Design review of an antibody Fv against CutA

The starting design was an antibody Fv modelled across two helices and the neighbouring loops and strands of CutA, a divalent cation tolerance protein from Euryarchaeota.

Target sequence: MESDEHNQVVVVFCTVPSGSAHTIAGELLDKHLAACVNIFPVRSMYRWEGSLCDDSEDLLIIKTCAGKSSLLTEVLVSIHPYAVPEVLCLPVQGGFSGYLSWVVGEVYPAHSNS

Starting design: VH: EVQLVQSGAEVKKPGASVKVSCKASGYTFLHYEIYWVRQAPGQGLEWIGEIIPINGVTNFNEKFKSRATLTVDTSTSTAYLELSSLRSEDTAVYYCARMLVDSYWGQGTLVTVSS VL: DIQMTQSPSSLSASVGDRVTITCKASQNKRMAVAWFQQKPGKAPKGLIRSTSTLESGVPSRFSGSGSGTDFTLTISSLQPEDFATYYCQQYASVPSTFGQGTKVEIK

Here is the predicted structure of the unmutated complex.
């Protein structure tokens, strides 16, 4: 793996309303902004405008590279059903090198034509 | 280019069922939900429901849930809406759409329900 | 269910006018909204998603804004091709719901 700051694998958390996860994940994969998106059903408790809320949502666990994280955030915000979406980027301290290399390769694909 | 091409107009009697098809092309069908929306004559847009093509999971407007069935055929990249127990108020143009990113809409299918 | 109420239901305007259409949600569910244009006999065409993001190929004279329950579509300088009916949509809460429409007519 050619490792530099842009190739650092990161994980991005993004919650979405139920029913939006598949299209959002699909867009990220099609644009090579992510290698993998786990879609995990969650129950969310939070306060909003003075009220306690309890919702069923989906959590996207997005595997990508640091060099793509700003564009990923812009794209997520531009398509997100919420006005103020959760988009949190977490560094990856380490992992199985085969998986990390696979992520880099999916996010930075070689040219498909020779 | 992304295209959604729907089946032709239908005329039905009350109590019958109708099945509208929506053939998708120009994108990865499995990656994007298909939405169904209808528009009665002179009226606004009404969301019916949505389907996730890769696993067949659906969400419905409760108004339609007992009468509507959404399916996909992934081998032909085609989505289907079936609406049963038709009434005259079901007369509308039915659209399939892909939304959230740039939106793409089918041309619409007029379903007329008349006694 | 979230009701989306558009104002006005219709308006008349001249080419070059600034046009503002509002959309109000019955409850604040942390939503962004989308805006669509529809001409008679045609499918809707997307203009704006996520309250303020223009879809590809949409002219920059269209803009969207708003938060909470109050959302606005603005056409900064109306063109002849902009005479149509406009709809807002919320898609953060099931069922997704549309406004009743605003017809923009030439005069």
């Amino acid at each position: 793996m050619e490792s530099d700051e842009h190739n650092q694998v990161v994980v991005v958390f993004c919650t979405v309303p139920s029913g939006s996860a598949h299209t959002i994940a699909g867009e990220l994969l099609d644009k090579h902004l992510a290698a993998c998106v786990n879609i995990f059903p969650v129950r969310s408790m939070y306060r909003w405008e003075g009220s306690l809320c309890d919702d069923s949502e989906d959590l996207l666990i997005i595997k990508t590279c640091a060099g793509k994280s700003s564009l990923l955030t812009e794209v997520l915000v531009s398509i997100h059903p919420y006005a103020v979406p959760e988009v949190l980027c977490l560094p990856v301290q380490g992992g199985f090198s085969g998986y990390l290399s696979w992520v880099v390769g999916e996010v930075y694909p070689a040219h498909s034509n020779s | 280019e992304v295209q959604l091409v729907q089946s032709g107009a239908e005329v039905k009697k009350p109590g019958a069922s109708v099945k509208v098809s929506c053939k998708a092309s120009g994108y990865t069908f499995l990656h994007y939900e298909i939405y169904w929306v209808r528009q009665a004559p002179g009226q606004g847009l009404e969301w019916i429901g949505e389907i996730i093509p890769i696993n067949g999971v659906t969400n419905f407007n409760e108004k339609f849930k007992s009468r509507a069935t959404l399916t996909v055929d992934t081998s032909t990249s085609t989505a289907y809406l079936e609406l049963s127990s038709l009434r005259s108020e079901d007369t509308a143009v039915y659209y399939c759409a892909r939304m959230l990113v740039d939106s793409y809409w089918g041309q619409g299918t007029l379903v007329t329900v008349s006694s | 269910d979230i009701q989306m109420t558009q104002s006005p239901s219709s308006l008349s305007a001249s080419v070059g006018d600034r046009v503002t259409i509002t959309c109000k949600a019955s409850q604040n569910k942390r939503m962004a909204v989308a805006w669509f244009q529809q001409k008679p006999g045609k499918a809707p065409k997307g203009l704006i998603r996520s309250t303020s993001t223009l879809e590809s190929g949409v002219p920059s004279r269209f803009s969207g804004s708003g938060s909470g329950t109050d959302f606005t579509l603005t056409i900064s300088s109306l063109q002849p091709e902009d005479f149509a009916t406009y709809y807002c949509q919320q898609y953060a809460s099931v069922p997704s719901t549309f406004g009743q429409g605003t017809k923009v007519e030439i005069k």

Numbering runs sequentially along each chain. Binder residues are labelled VH or VL, and unlabelled residues belong to the target.

VH lay along the stretch from Gly19 to Asp30, with its first CDR supplying hydrogen bonds. VL covered Ser78 to Ala83, often bonding to the backbone, and reached the aromatic and acidic residues around Tyr46 and Asp55. All structures, and all verdicts on binding, were computed rather than measured. Each mutant was built on and compared with the best design so far, called the working design.

VL Arg49→His changed a framework residue that hydrogen-bonded to the Ser78 backbone and rested against Ile79. The mutant's predicted binding was greatly diminished. It could not be placed reliably on the target, perhaps because histidine is too short to reproduce arginine's contacts.

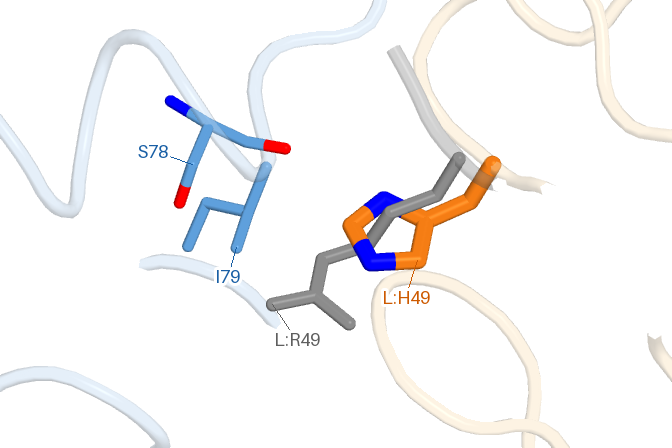
VL Arg49→His, with the old side chain in gray, the new one in orange, and target Ser78 and Ile79 in blue. Dashes in these pictures mark polar contacts in a single prediction; the text goes by what most predictions agree on, which may be fewer bonds.

VH His31→Leu + VH Tyr35→Gly + VH Ile52→Leu + VL Ser50→Arg altered both chains. The histidine had met Gly26 and bonded to Asp30, the tyrosine had grazed Gly19, the isoleucine had touched His22, and the serine had bonded to the backbone from Ser78 to His80. Modelling suggested much looser binding. No dependable pose emerged, and although lost hydrogen bonds were a plausible cause, no swap could be singled out.

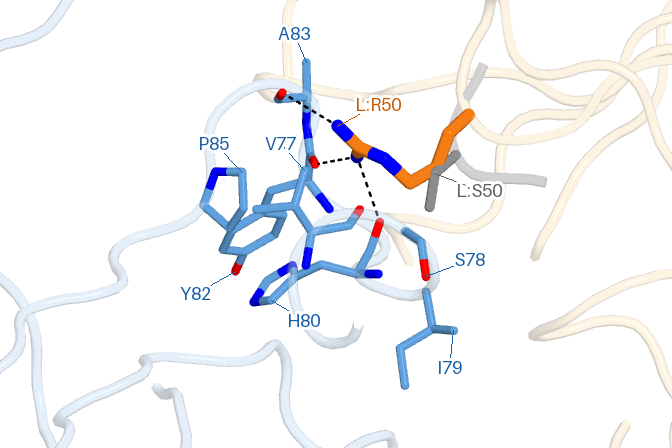
VL Ser50→Arg beside target Val77 to His80, Tyr82 and Ala83.

VH Pro53→Leu + VL Arg30→Trp replaced a proline with no lasting target contact and an arginine that lay against Tyr46, Trp48 and Tyr82 while forming salt bridges with Asp55 and Glu57. The predicted outcome was a large loss of affinity, with the binding position unresolved. Tryptophan cannot form those salt bridges, a likely cause, though removing the proline may also have mattered.

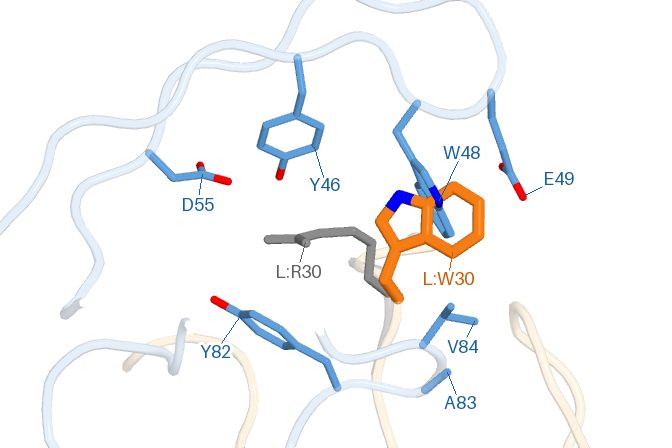
VL Arg30→Trp overlaid on the working design's pose, near target Tyr46, Trp48, Asp55 and Tyr82.

VH Tyr32→Phe + VH Tyr35→Arg + VL Ser50→Arg + VL Tyr91→Asn changed, respectively, a hydrogen-bond partner of Glu27 and Asp30, a light contact with Gly19, a partner of the Ser78 to His80 backbone, and a ring against Pro81. This complex was predicted to bind far less tightly than the working design. Its geometry was too uncertain for contacts to explain why.

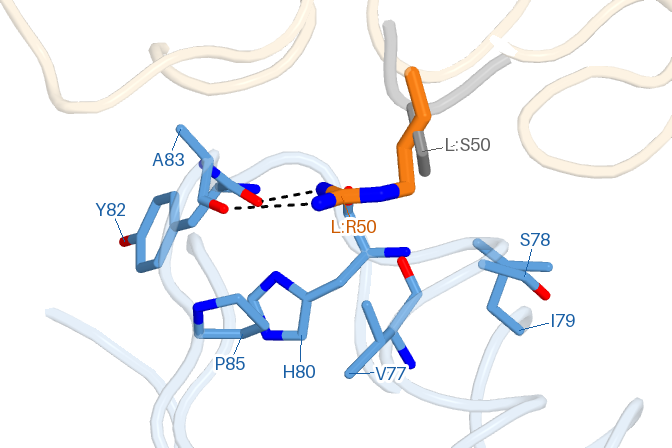
VL Ser50→Arg with target Ser78, Ile79, His80 and Tyr82.

VH Tyr32→Phe + VL Arg49→Tyr removed the hydroxyl directed at Glu27 and Asp30, along with the arginine that met Ser78 and Ile79. Computed binding fell sharply, and the mutant had no well-defined placement. Both swaps changed hydrogen-bond donors, so either could have been responsible.

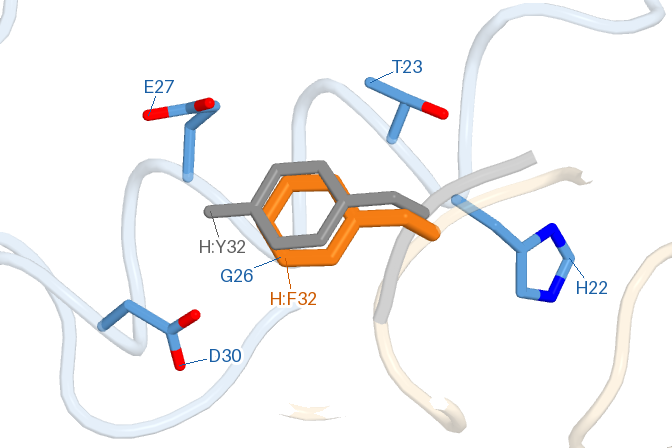
VH Tyr32→Phe beside target Thr23, Gly26, Glu27 and Asp30.

VH Ile52→Arg + VH Val101→Ala + VL Ser50→Lys + VL Ala92→Gly replaced residues touching, in turn, His22, Glu27, Ser78 to His80, and Pro81 with Tyr82. The modelled complex suggested essentially unchanged binding, and the swaps were not kept. The arginine bonded to the Ser18 backbone and paired with Asp58, while the lysine bonded to the backbone of Val77, His80 and Tyr82. The new alanine still met Glu27, but the glycine made only faint contact. Gains and losses may have cancelled.

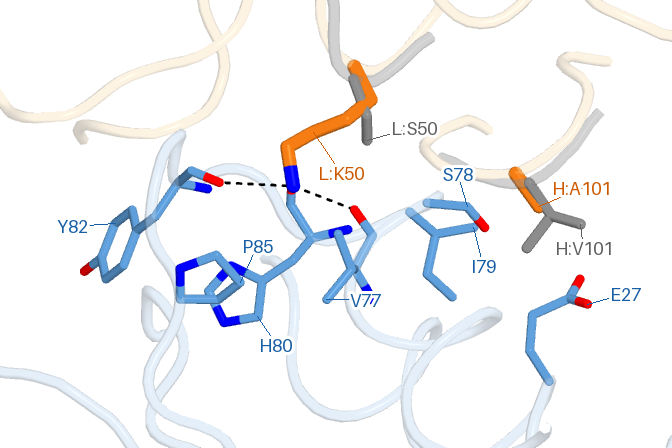
VL Ser50→Lys and VH Val101→Ala with target Glu27, Val77 to His80 and Tyr82.

VH Leu30→Gly + VH Tyr32→Asn exchanged a leucine without a regular target partner and the tyrosine lying along Thr23, Glu27 and Asp30. The prediction was a large drop in affinity, with no trustworthy pose. Asparagine probably lacked the tyrosine's reach, and glycine may have made the loop more flexible.

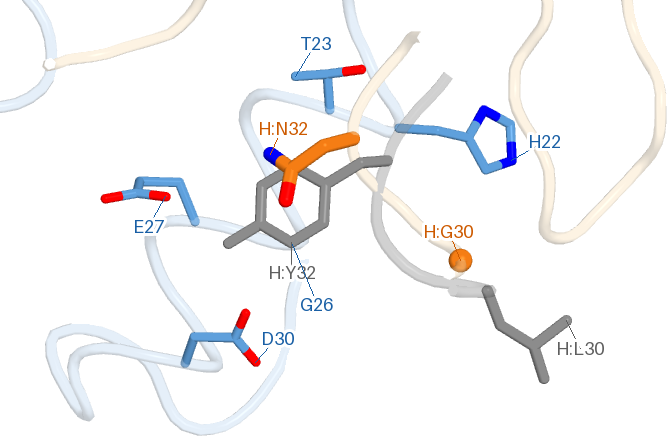
VH Tyr32→Asn and VH Leu30→Gly near target Thr23, Glu27 and Asp30.

VL Arg30→Tyr changed only the arginine that joined Tyr46, Trp48 and Tyr82 to the acidic Asp55 and Glu57. The variant was expected to bind far more weakly than the working design, and its position on the target was unclear. A neutral ring apparently could not substitute for a flat, positive group able to satisfy aromatics and acids together.

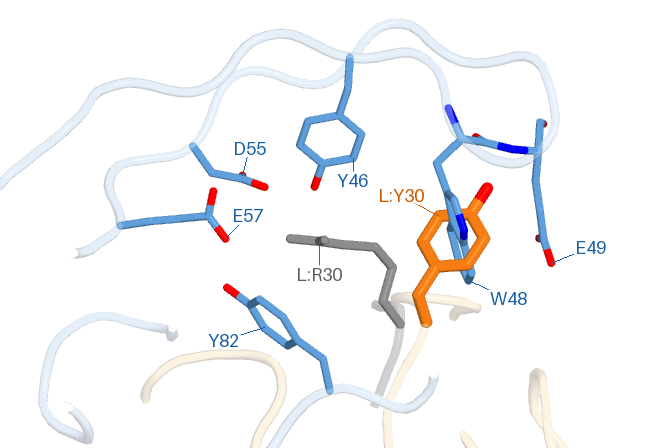
VL Arg30→Tyr overlaid on the working design's pose, among target Tyr46, Trp48, Asp55 and Glu57.

VH Leu100→Ile shifted the branch point of a side chain touching Ser20 and Thr23. Predicted binding was enhanced, and this mutant became the working design. Isoleucine kept both contacts and added Ile24. Nearby, VL Ser50 settled against Ile79, and VL Thr53 took over its bond to the Ser78 backbone. A better hydrophobic fit against the helix was the likely reason.

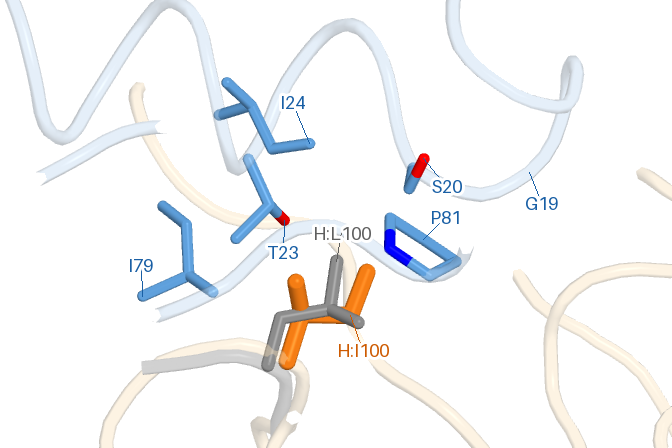
VH Leu100→Ile among target Ser20, Thr23, Ile24, Ile79 and Pro81.

VH Tyr32→Gln + VL Thr53→Ser replaced the tyrosine facing Glu27 and Asp30 and the threonine bonded to Ser78. The model pointed to much looser binding and gave no reliable arrangement. Glutamine can donate hydrogen bonds but has no ring. Taken with the phenylalanine and asparagine mutants, this suggested that VH Tyr32 needed both ring and hydroxyl, although it was never changed alone.

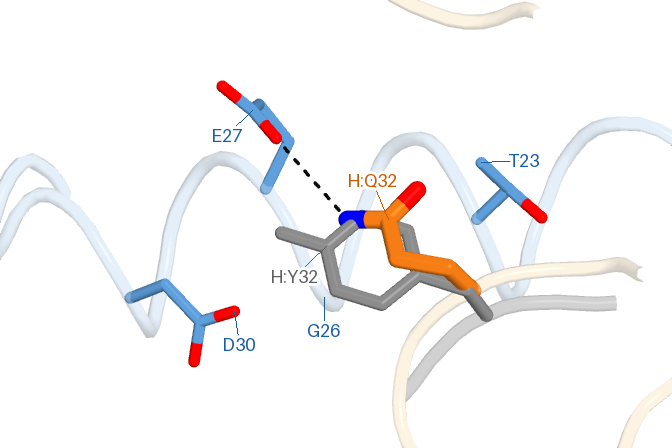
VH Tyr32→Gln beside target Thr23, Gly26, Glu27 and Asp30.

VH Ile100→Leu + VL Tyr91→Arg reverted the residue contacting Ser20, Thr23 and Ile24 and replaced the ring on Pro81. No appreciable change in affinity was predicted, so the working design stayed. Leucine traded Ile24 for Pro81, and arginine only brushed Pro17, Ser20 and Pro81. The VL Tyr91 ring therefore seemed dispensable, and its replacement may have offset the reversion.

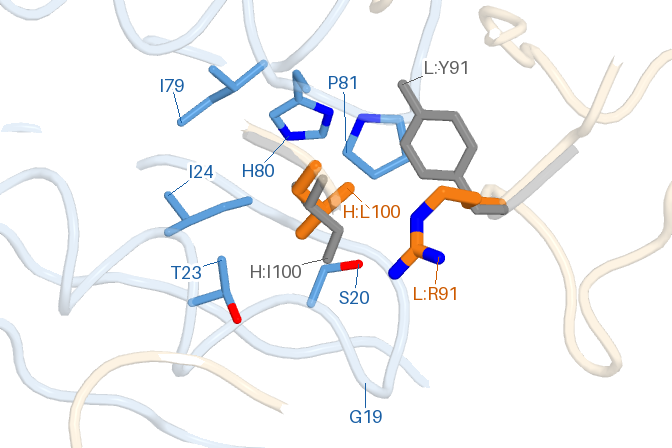
VH Ile100→Leu and VL Tyr91→Arg with target Ser20, Thr23, Ile24 and Pro81.

VH Tyr35→Arg + VL Ser50→Thr + VL Tyr91→Arg + VL Ala92→Tyr came next. In the working design, VH Tyr35 bonded to the Gly19 backbone and VL Ser50 to that of Val77 and His80, while the other two sat against Pro81. The complex was computed to hold far less tightly. VH Arg35 kept its bond, VL Thr50 bonded to Ser78 and His80, and VL Tyr92 gained bonds to Tyr46 and Asp55. VL Arg91 made little contact and VL Thr53 lost its Ser78 bond, but these changes did not explain so large a decline.

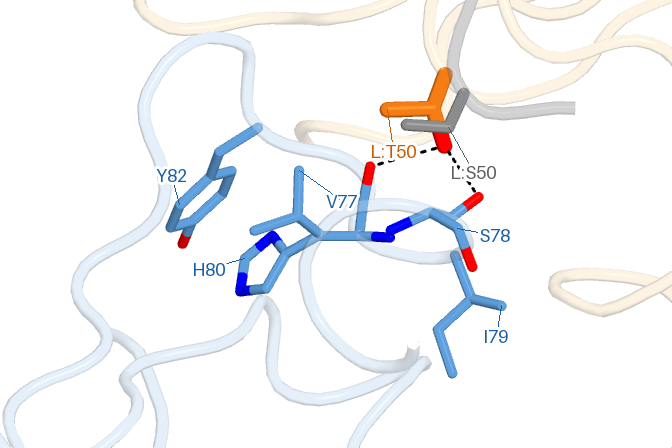
VL Ser50→Thr beside target Val77 to His80 and Tyr82.

VH Ile52→Thr + VL Tyr91→Ala shrank the side chains against His22 and Pro81, respectively. The mutant's modelled binding improved, and both swaps entered the working design. Threonine still met His22, and alanine skimmed Pro17 and Pro81. VH Glu33 gained a bond to the His22 backbone, while VH His31 and VH Tyr32 lost their packing against Asp30. Smaller residues may have let the Fv seat better, though neither swap was tested separately.

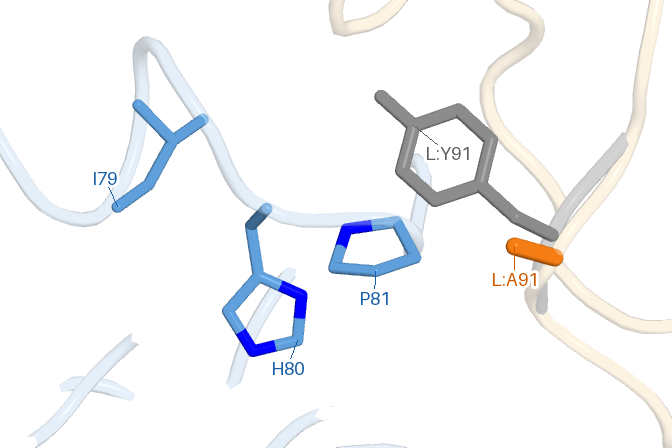
VL Tyr91→Ala next to target Ile79, His80 and Pro81.

VH Thr52→Leu put a larger, nonpolar residue in place of the threonine on His22. The modelled complex indicated that this greatly loosened binding. Leucine still touched His22, but VH Glu33 lost its contacts with Ser20 and His22, including the backbone bond. Since the longer arginine had been tolerated here in another combination, leucine's shape seemed a likelier problem than size alone.

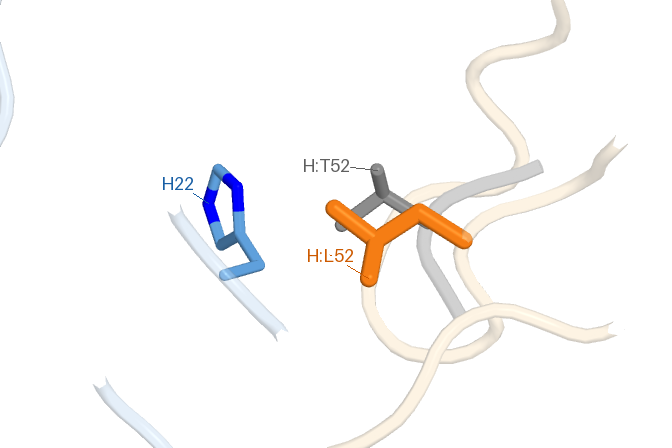
VH Thr52→Leu beside target His22.

VL Met31→Leu changed a residue at the fringe of Pro81, Tyr82 and Ala83. Predicted affinity was about the same, and the working design was retained. Leucine made equally light contact, while VL Ala92 gained packing against Pro81 and VL Asn28 lost it against Trp48. This side chain appeared to contribute little directly.

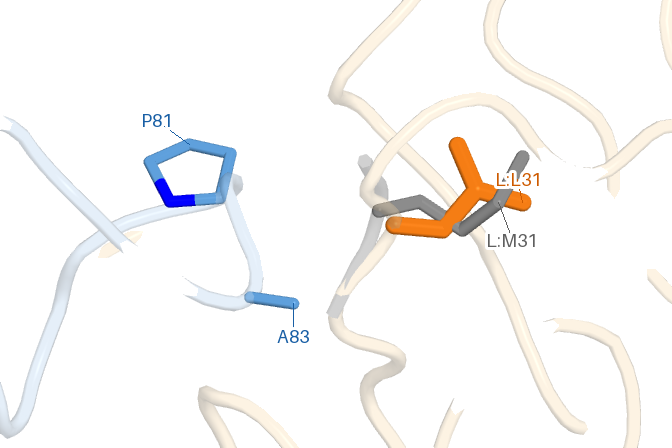
VL Met31→Leu near target Pro81 and Ala83.

VH Asn55→Gln + VL Arg30→Ile altered a glancing contact with His22 and the arginine paired with Asp55 and Glu57. The variant was predicted to bind much less tightly than the working design and could not be positioned with confidence. As with tryptophan and tyrosine, losing the arginine's charge was the probable cause.

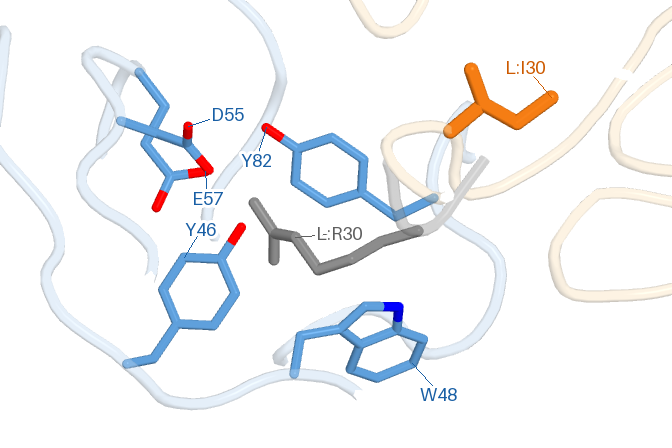
VL Arg30→Ile overlaid on the working design's pose, with target Tyr46, Trp48, Asp55, Glu57 and Tyr82.

VH Glu33→Tyr + VL Thr53→Pro replaced the glutamate that touched Ser20 and bonded to His22 and Thr23, plus a threonine now only grazing Ser78. Computed binding was severely diminished, with no settled pose. Tyrosine probably could not reproduce the carboxylate's bonds near the start of the helix, though proline may also have distorted its own loop.

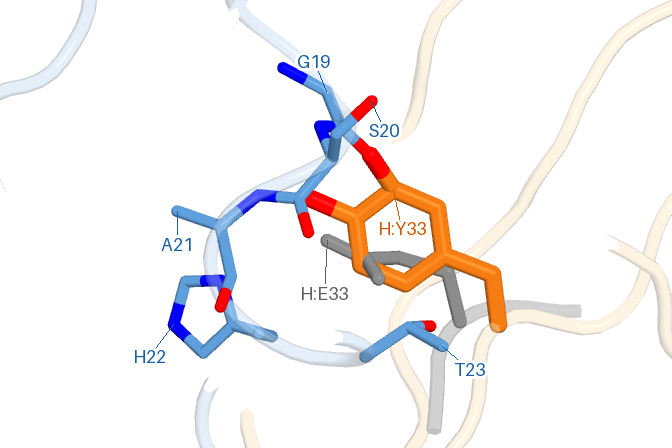
VH Glu33→Tyr beside target Gly19 to Thr23.

VH Val101→Ser + VL Met31→Leu + VL Val94→Leu + VL Ser96→Ile changed a valine against Glu27 and Ile79, the fringe methionine, a valine just reaching Ser18, and a serine with no consistent contact. Modelling suggested tighter binding, and all four swaps were carried forward. VH Ser101 hydrogen-bonded to Glu27 and VL Leu94 rested firmly on Ser18, whereas VL Leu31 stayed peripheral and VL Ile96 found no regular partner. A polar partner for Glu27 and fuller contact at Ser18 plausibly helped, but only VL Met31→Leu had been tried alone, with little effect.

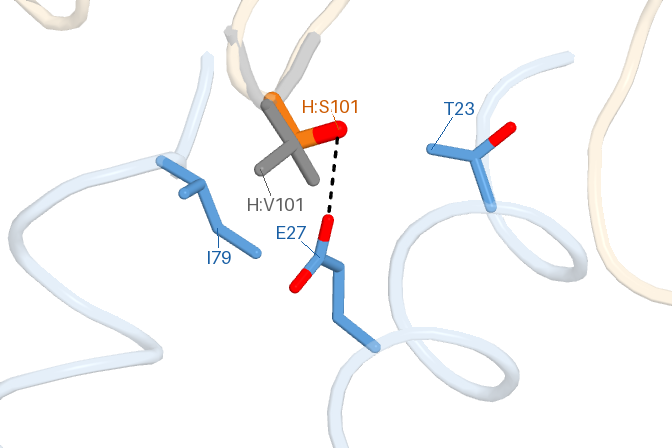
VH Val101→Ser with target Thr23, Glu27 and Ile79.

That mutant was the best design overall and was predicted to bind far better than the start. It carried VH Ile52→Thr + VH Leu100→Ile + VH Val101→Ser + VL Met31→Leu + VL Tyr91→Ala + VL Val94→Leu + VL Ser96→Ile, and its interface was modelled with confidence.

Final design: VH: EVQLVQSGAEVKKPGASVKVSCKASGYTFLHYEIYWVRQAPGQGLEWIGEITPINGVTNFNEKFKSRATLTVDTSTSTAYLELSSLRSEDTAVYYCARMISDSYWGQGTLVTVSS VL: DIQMTQSPSSLSASVGDRVTITCKASQNKRLAVAWFQQKPGKAPKGLIRSTSTLESGVPSRFSGSGSGTDFTLTISSLQPEDFATYYCQQAASLPITFGQGTKVEIK

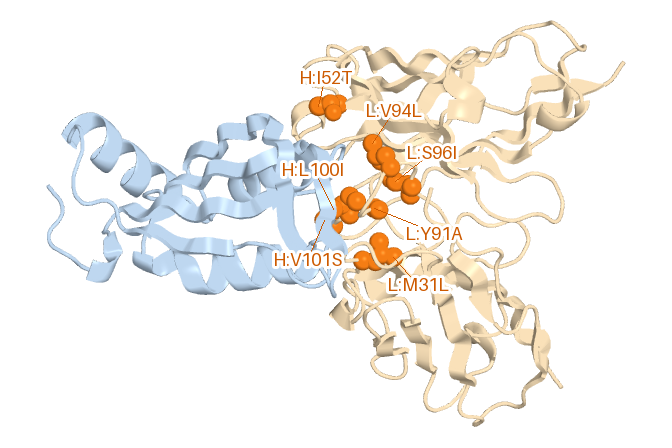
The whole final complex, with the target in pale blue, the binder in pale orange and side chains that differ from the start as orange spheres.

The predictions favored keeping the polar anchors and refining the fit around them. On VL, the clearest requirements were VL Arg30, against the aromatic and acidic patch of Tyr46, Trp48, Tyr82, Asp55 and Glu57, and VL Arg49, against Ser78 and Ile79. A single swap at either caused a large predicted loss. VL Ser50 supplied bonds to the neighbouring backbone, a role lysine could also fill. On VH, the predictions favored the carboxylate of VH Glu33 at His22 and Thr23, and the ring and hydroxyl of VH Tyr32 by Glu27 and Asp30, though that evidence came from combined swaps.

Around these anchors, the models preferred the beta-branched hydrophobic VH Ile100 against Ile24. In combinations, they also favored the small polar VH Thr52 at His22, the hydroxyl of VH Ser101 at Glu27, a compact VL Ala91 by Pro81 and the longer VL Leu94 at Ser18. They argued against neutral or aromatic replacements for the anchoring arginines, against leucine in place of VH Thr52, and against assuming that extra hydrogen bonds alone would improve a design.